# Binder substitutions against a TetR-type helical surface

A helical surface that mixes greasy side chains with acids and bases poses a chemical problem: a binder must cover the nonpolar patches without stranding charges away from water or a partner. The target here, an HTH tetR-type domain-containing protein from Alphaproteobacteria, presents such a surface. All structures and binding effects described here are computed, not measured.

Target sequence: MEATQSRWHRRKDARPAEILEAALAVFAEKGFAAARMEDISRRAGVTKGTIYLYFDSKESLFKALIRQSISPAIAGAKEQVNNFHGPAGDLLRLVLTRIGHFIATSDRVVLPKIIVAEAGNFPELARFYRNEIIAQGLGLLTGLIARGVTSGEFRAVDPGHVARISIAPLLLAAFWRTSFAQFDDEPYDHAGMIETHIDLLLAGLSAGG

Starting minibinder, 74 residues: GDALFDAGVDEFVARFDDEDQEFFRRYFAFRKRRIRRLADDAGESDDEVRAKRLYFISLMRLFYPEPELRAFRR

Structure prediction before any mutation:
């Protein structure tokens, strides 16, 4: 006898989470513009009617993917920054290492790449990402760097400029991994690049130098 | 070289899947060498190098609690 609870549980488990994973796969394969709700429902193994019970559009699916993964990561990083009272340089290294680790290993790294590629044609999506992700991430980094300047650990710099500088090589790594790495003869050393970037950045921020 | 640091890295990465382990092992290898190089330039002792390497592992453990890492990856 198949357990009635198991069968009902399986029907329940075919809900938003499976649809979101299918959406991620379709967006990764086709990009955002070419992706269709029909492609996503077929990949998820659900009817088009079922997908529309949960998501109005591919835009809402994309926003849900961001809120599922990237938004909580930023919230978690904010909590760690607020609770860590050690040197700002240690904190900056740890935050950038977490971002670099995500970029090197997460299948969600395709989402930032899609935004950059598609923003001009999908302004609502671009505004969402700019306000919920970019502004929050830059605010976090700016505040962290400002703590180091105020404490005298970092030399006098514009924290907003440094925040942007600190993330730019990691964003390049994300684009490389999602767009060009398949054509490399040998795997790119993301971990080494991330450590090198952080080391150069912290050396440049040092008040002693 | 530093057996305590290497054991600490093994313990840290054991909680992760293969792809995460590869990333962290390479990252820790770079950090291990960089700490040594800076210490040599500053004339620091082997004991100071070992202490800095162990401090770095302690910071990594603080910022990578196992449940949070799973949430971040998903």

Each design is compared with the baseline, the best sequence so far.

## F to L at position 63, L to Y at position 69

This pair is computed to be strongly unfavorable. In binder helix 3, F63 rests against target Q80, F84, L91 and L94. Leucine keeps only L94 of that packing and adds target R98. Position 69, in helix 4, makes no lasting contact before or after. Lost packing may matter, but neither substitution is isolated.

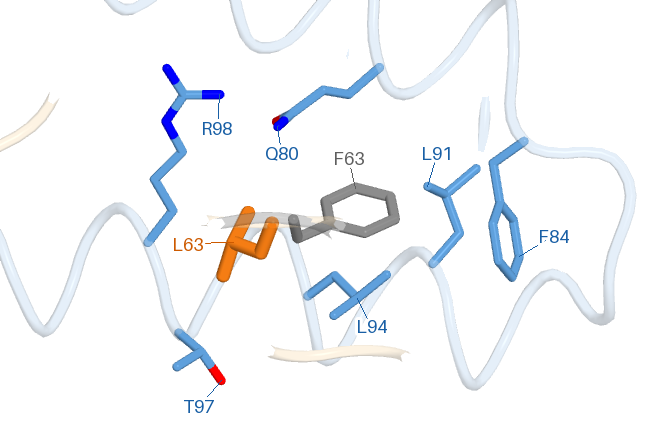
F to L at position 63, with the old side chain gray, the new one orange and target residues, including F84, L91 and L94, blue. Throughout, dashed lines are the polar contacts of just the one model drawn; a bond that most other predictions lack is treated as absent in the text.

## Y to K at position 27, F to I at position 63

The modelled interaction gets much weaker. In binder helix 2, lysine keeps the tyrosine's hydrogen bond to target T97 and forms a salt bridge with target E195. Isoleucine loses target F84 and L91. The new charge pair apparently cannot offset the combined changes.

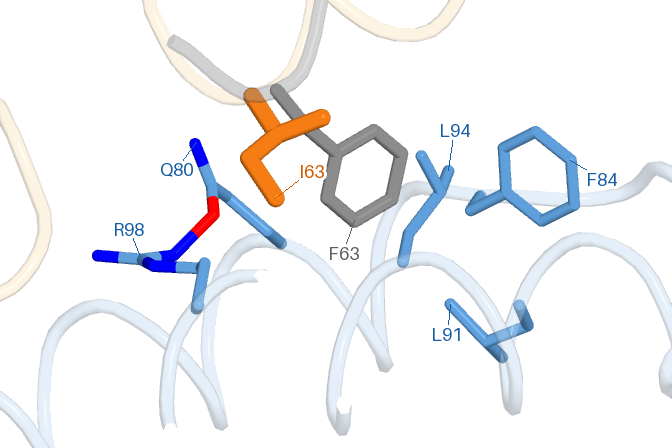
F to I at position 63, beside target Q80, F84, L91 and L94.

## Y to F at position 64

Removing this hydroxyl is predicted to be tolerated, with no clear gain, so the baseline stays. The loop residue extends its packing from target R98 to T97 and H101, while binder F23 and F56 lose contacts. These shifts may cancel.

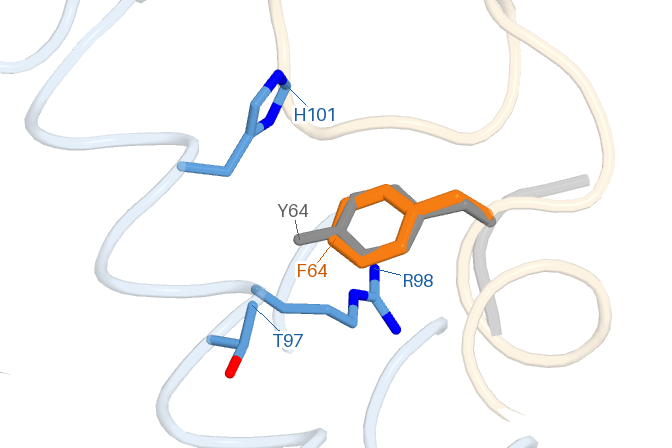
Y to F at position 64, near target T97, R98 and H101.

## F to Y at position 30, L to A at position 62

This design is expected to be a weaker binder. In helix 2, the new tyrosine hydrogen-bonds to target T196 but gives up packing against D189, A191 and G192. In helix 3, alanine loses the leucine's contact with target F84, although its backbone bonds to target Q80. Either loss could contribute.

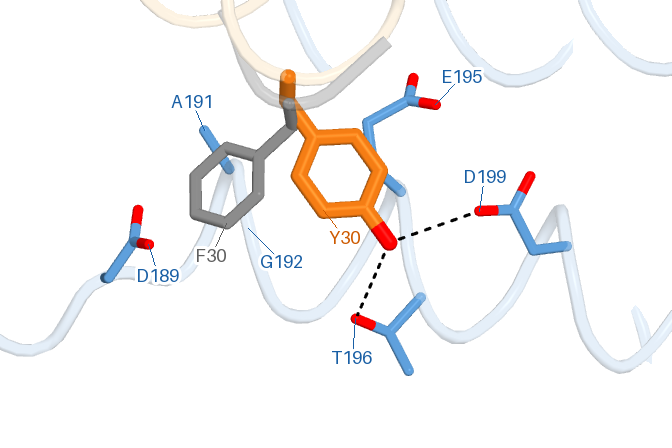
F to Y at position 30, with target D189, E195 and T196.

## Y to R at position 55

This substitution is predicted to be severely damaging. In binder helix 3, Y55 lies against target D90 and hydrogen-bonds to it. Arginine could in principle pair with that acid, but the complex cannot be modelled reliably. The rigid ring may provide a fit that a flexible cation lacks.

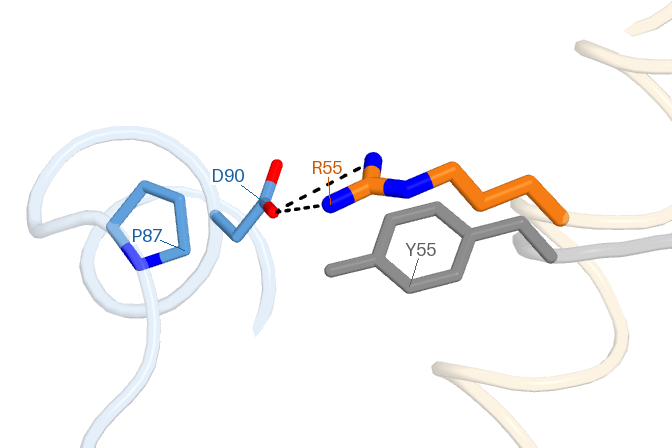
Y to R at position 55, near target P87 and D90.

## F to Y at position 30, E to Y at position 68

Together these are computed to be favorable, and both enter the baseline. This time binder Y30 keeps the ring's packing against target D189, A191, G192 and E195 and adds a hydrogen bond to D189. In helix 4, binder E68 had a hydrogen bond to target Q80 and a salt bridge with target R98; tyrosine instead lies against R98 and hydrogen-bonds to it. A ring with a polar tip plausibly suits both sites, though the credit cannot be divided.

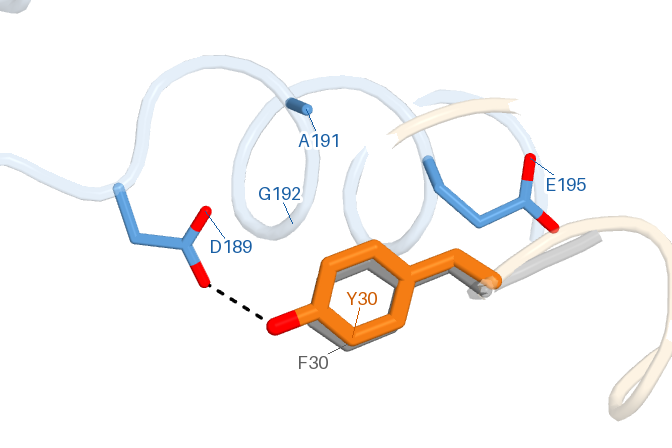
F to Y at position 30, alongside target D189, A191, G192 and E195.

## R to E at position 31

Reversing this charge makes the modelled interaction much weaker. In binder helix 2, R31 sits near the like-charged target R93 but forms a salt bridge with target E195. Glutamate pairs with R93 and loses E195, while binder F23 loses target H190, A191 and I194. Relieving one repulsion may create another, with E195, and disturb the helix's seating.

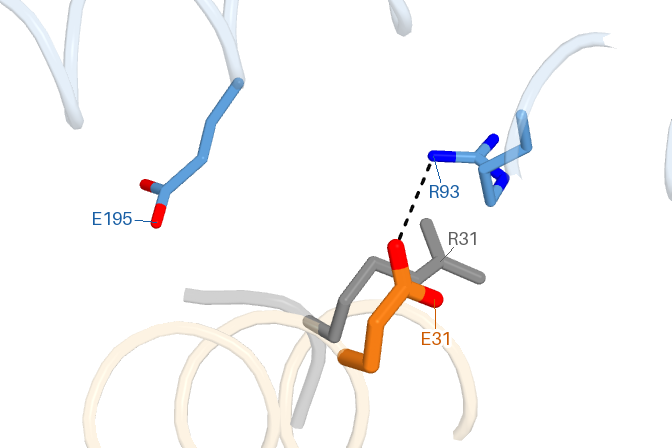
R to E at position 31, with target R93 and E195.

## F to L at position 23, F to I at position 63

The result is expected to be a far weaker binder. In the baseline, F23 on binder helix 2 spans two stretches of the target, touching G100, H101 and A104 in one and H190, A191 and I194 in the other. With this ring and binder F63 both replaced, no dependable arrangement emerges, so the new contacts are unknown.

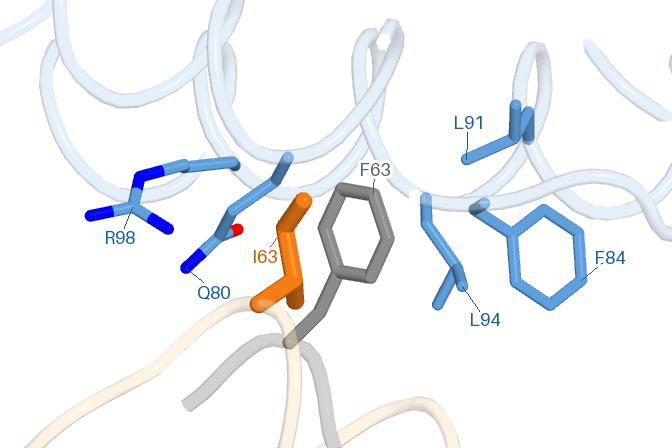
F to I at position 63, near target F84, L91, L94 and R98.

## M to K at position 60, F to A at position 63

These helix 3 substitutions are predicted to be highly damaging. Lysine puts a charge where methionine touched target T97, and alanine removes the ring beside target F84 and L91. Burying that charge could be costly, but the binder's placement is too uncertain to tell.

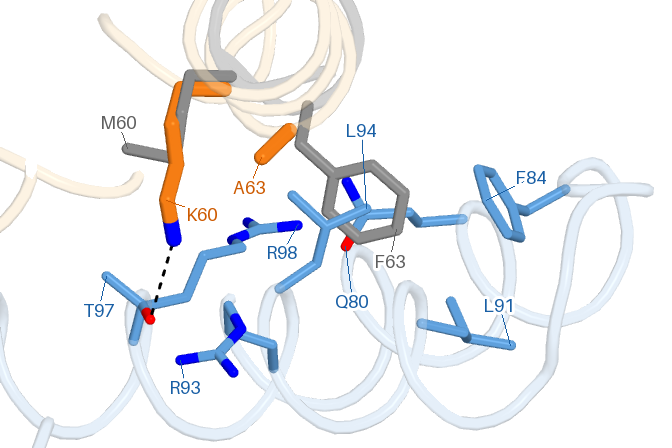
M to K at position 60 and F to A at position 63, with target F84, L91, L94 and T97.

## R to E at positions 31 and 74

The double reversal is computed to be very unfavorable. Binder E31 again pairs with target R93 at the expense of E195. The binder's terminal R74 only grazes target D107 and R108, and glutamate there finds no stable partner. The earlier result at position 31 suggests that substitution alone could explain the decline.

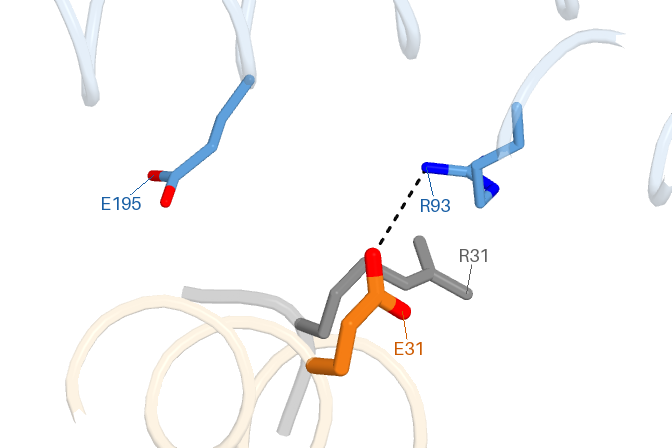
R to E at position 31, beside target R93 and E195.

## Y to F at position 64, with binder Y30 and Y68 present

On this baseline the substitution is predicted to be advantageous, and it is carried forward. Phenylalanine keeps target R98 and adds T97, while the backbone hydrogen bond of binder F63 moves from target Q80 to R98. The earlier neutral result suggests that context matters, though the contacts do not clearly show why.

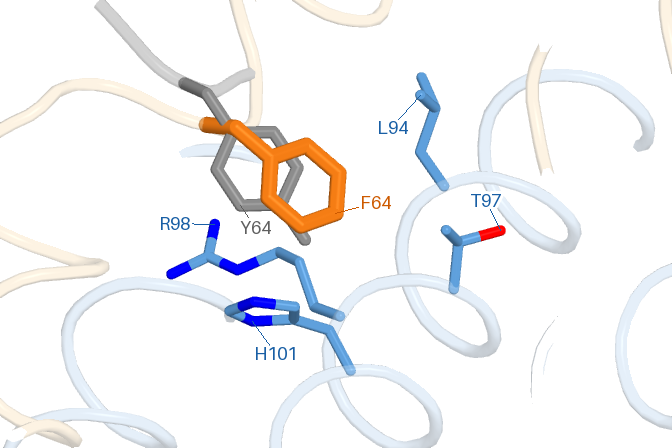
Y to F at position 64, among target L94, T97, R98 and H101.

## F to L at positions 56 and 63

With both leucines, the modelled interaction gets far weaker. The original helix 3 rings cover target R93 from position 56 and the patch around target F84 from position 63. The new complex cannot be placed with confidence, so lost coverage is only a possible cause.

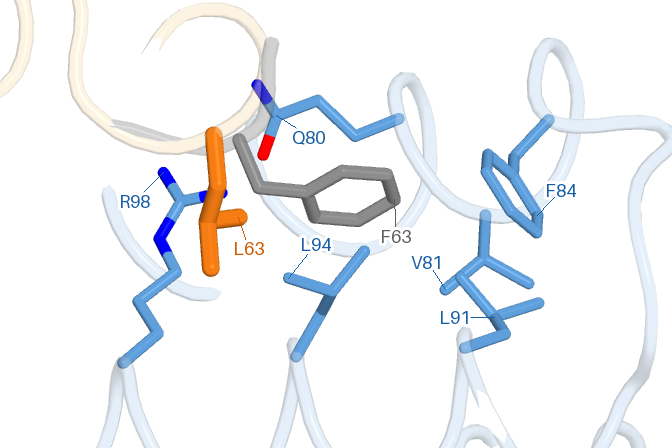
F to L at position 63, beside target Q80, F84, L91 and L94.

## D to S at position 20, A to L at position 71

This design is expected to be a stronger binder and becomes the baseline. In helix 2, aspartate hydrogen-bonded to target H101 and T105; serine keeps the H101 bond and also nestles against that residue. In helix 4, alanine only brushed target S69, whereas leucine reaches target A73. Binder F16 also gains target H101. Closer packing at either site may explain the benefit.

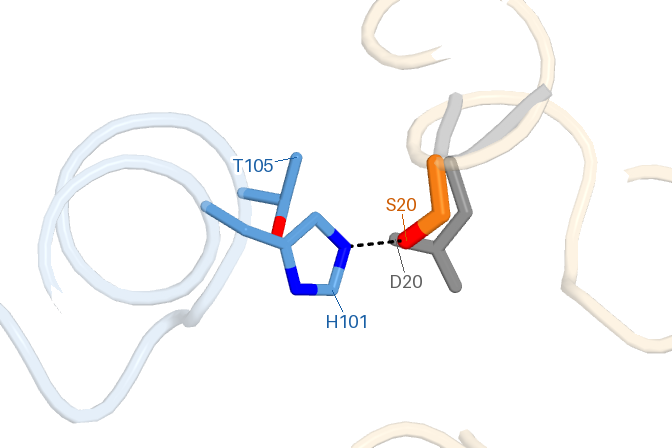
D to S at position 20, near target H101 and T105.

## F to G at position 63

Removing this side chain is predicted to be tolerated, but brings no clear gain and is not kept. Glycine loses all the ring's packing against target Q80, F84, L91 and L94, while its backbone bonds to target Q80 and R98. The contacts do not explain why this costs so little. Every earlier substitution here had a partner and a different baseline, so those declines cannot simply be blamed on losing the ring.

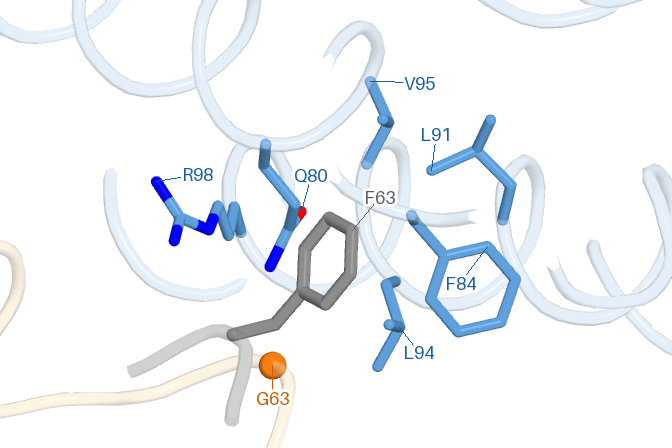
F to G at position 63, with target Q80, F84, L91, L94 and R98.

## F to M at position 23, F to Y at position 72

This combination is computed to be unfavorable. Methionine retains only target H101 and A104 from the ring's broad footprint. In helix 4, tyrosine keeps target H101 but trades F102 and S106 for T105. Losing the span between target segments is a plausible cause, although neither substitution is tested alone.

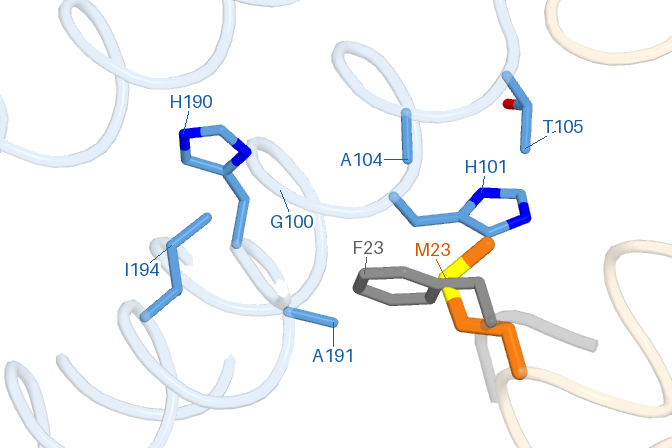
F to M at position 23, among target H101, A104, H190 and I194.

## The resulting design

The best design carries D to S at position 20, F to Y at position 30, Y to F at position 64, E to Y at position 68 and A to L at position 71. It is expected to be a much stronger binder than the start, and its interface is predicted with confidence.

Final sequence: GDALFDAGVDEFVARFDDESQEFFRRYFAYRKRRIRRLADDAGESDDEVRAKRLYFISLMRLFFPEPYLRLFRR

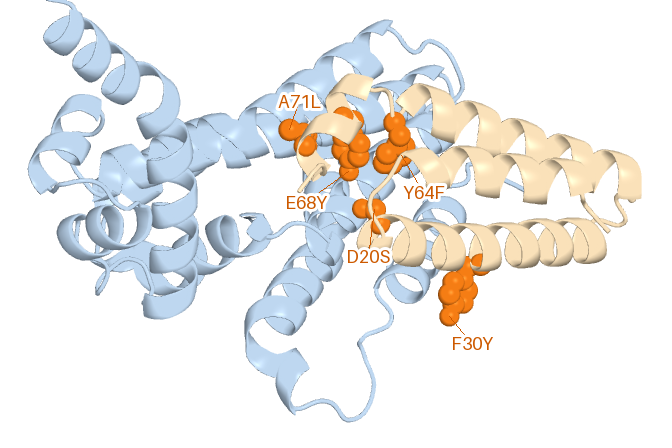
The whole final complex, with the target pale blue, the binder pale orange and side chains that differ from the start as orange spheres.

## What this target wants from a binder

The predictions favor aromatic packing flanked by matched polar groups. On binder helix 2, that means F23 spanning target H101 and I194, Y27 against target T97, and R31 paired with target E195. On helix 3, they favor Y55 at target D90, with binder F56 and M60 retained and a nonpolar F64 just beyond. Tyrosines at binder positions 30 and 68 help as a pair, as do a small polar residue at 20 and leucine at 71.

The clearest things to avoid are glutamate at binder position 31 and arginine at 55, however attractive the nearby opposite charge looks. Caution about replacing binder F23, Y27, F56 or M60 rests only on paired substitutions. The ring of binder F63, despite its extensive contacts, is predicted to be dispensable in the final design.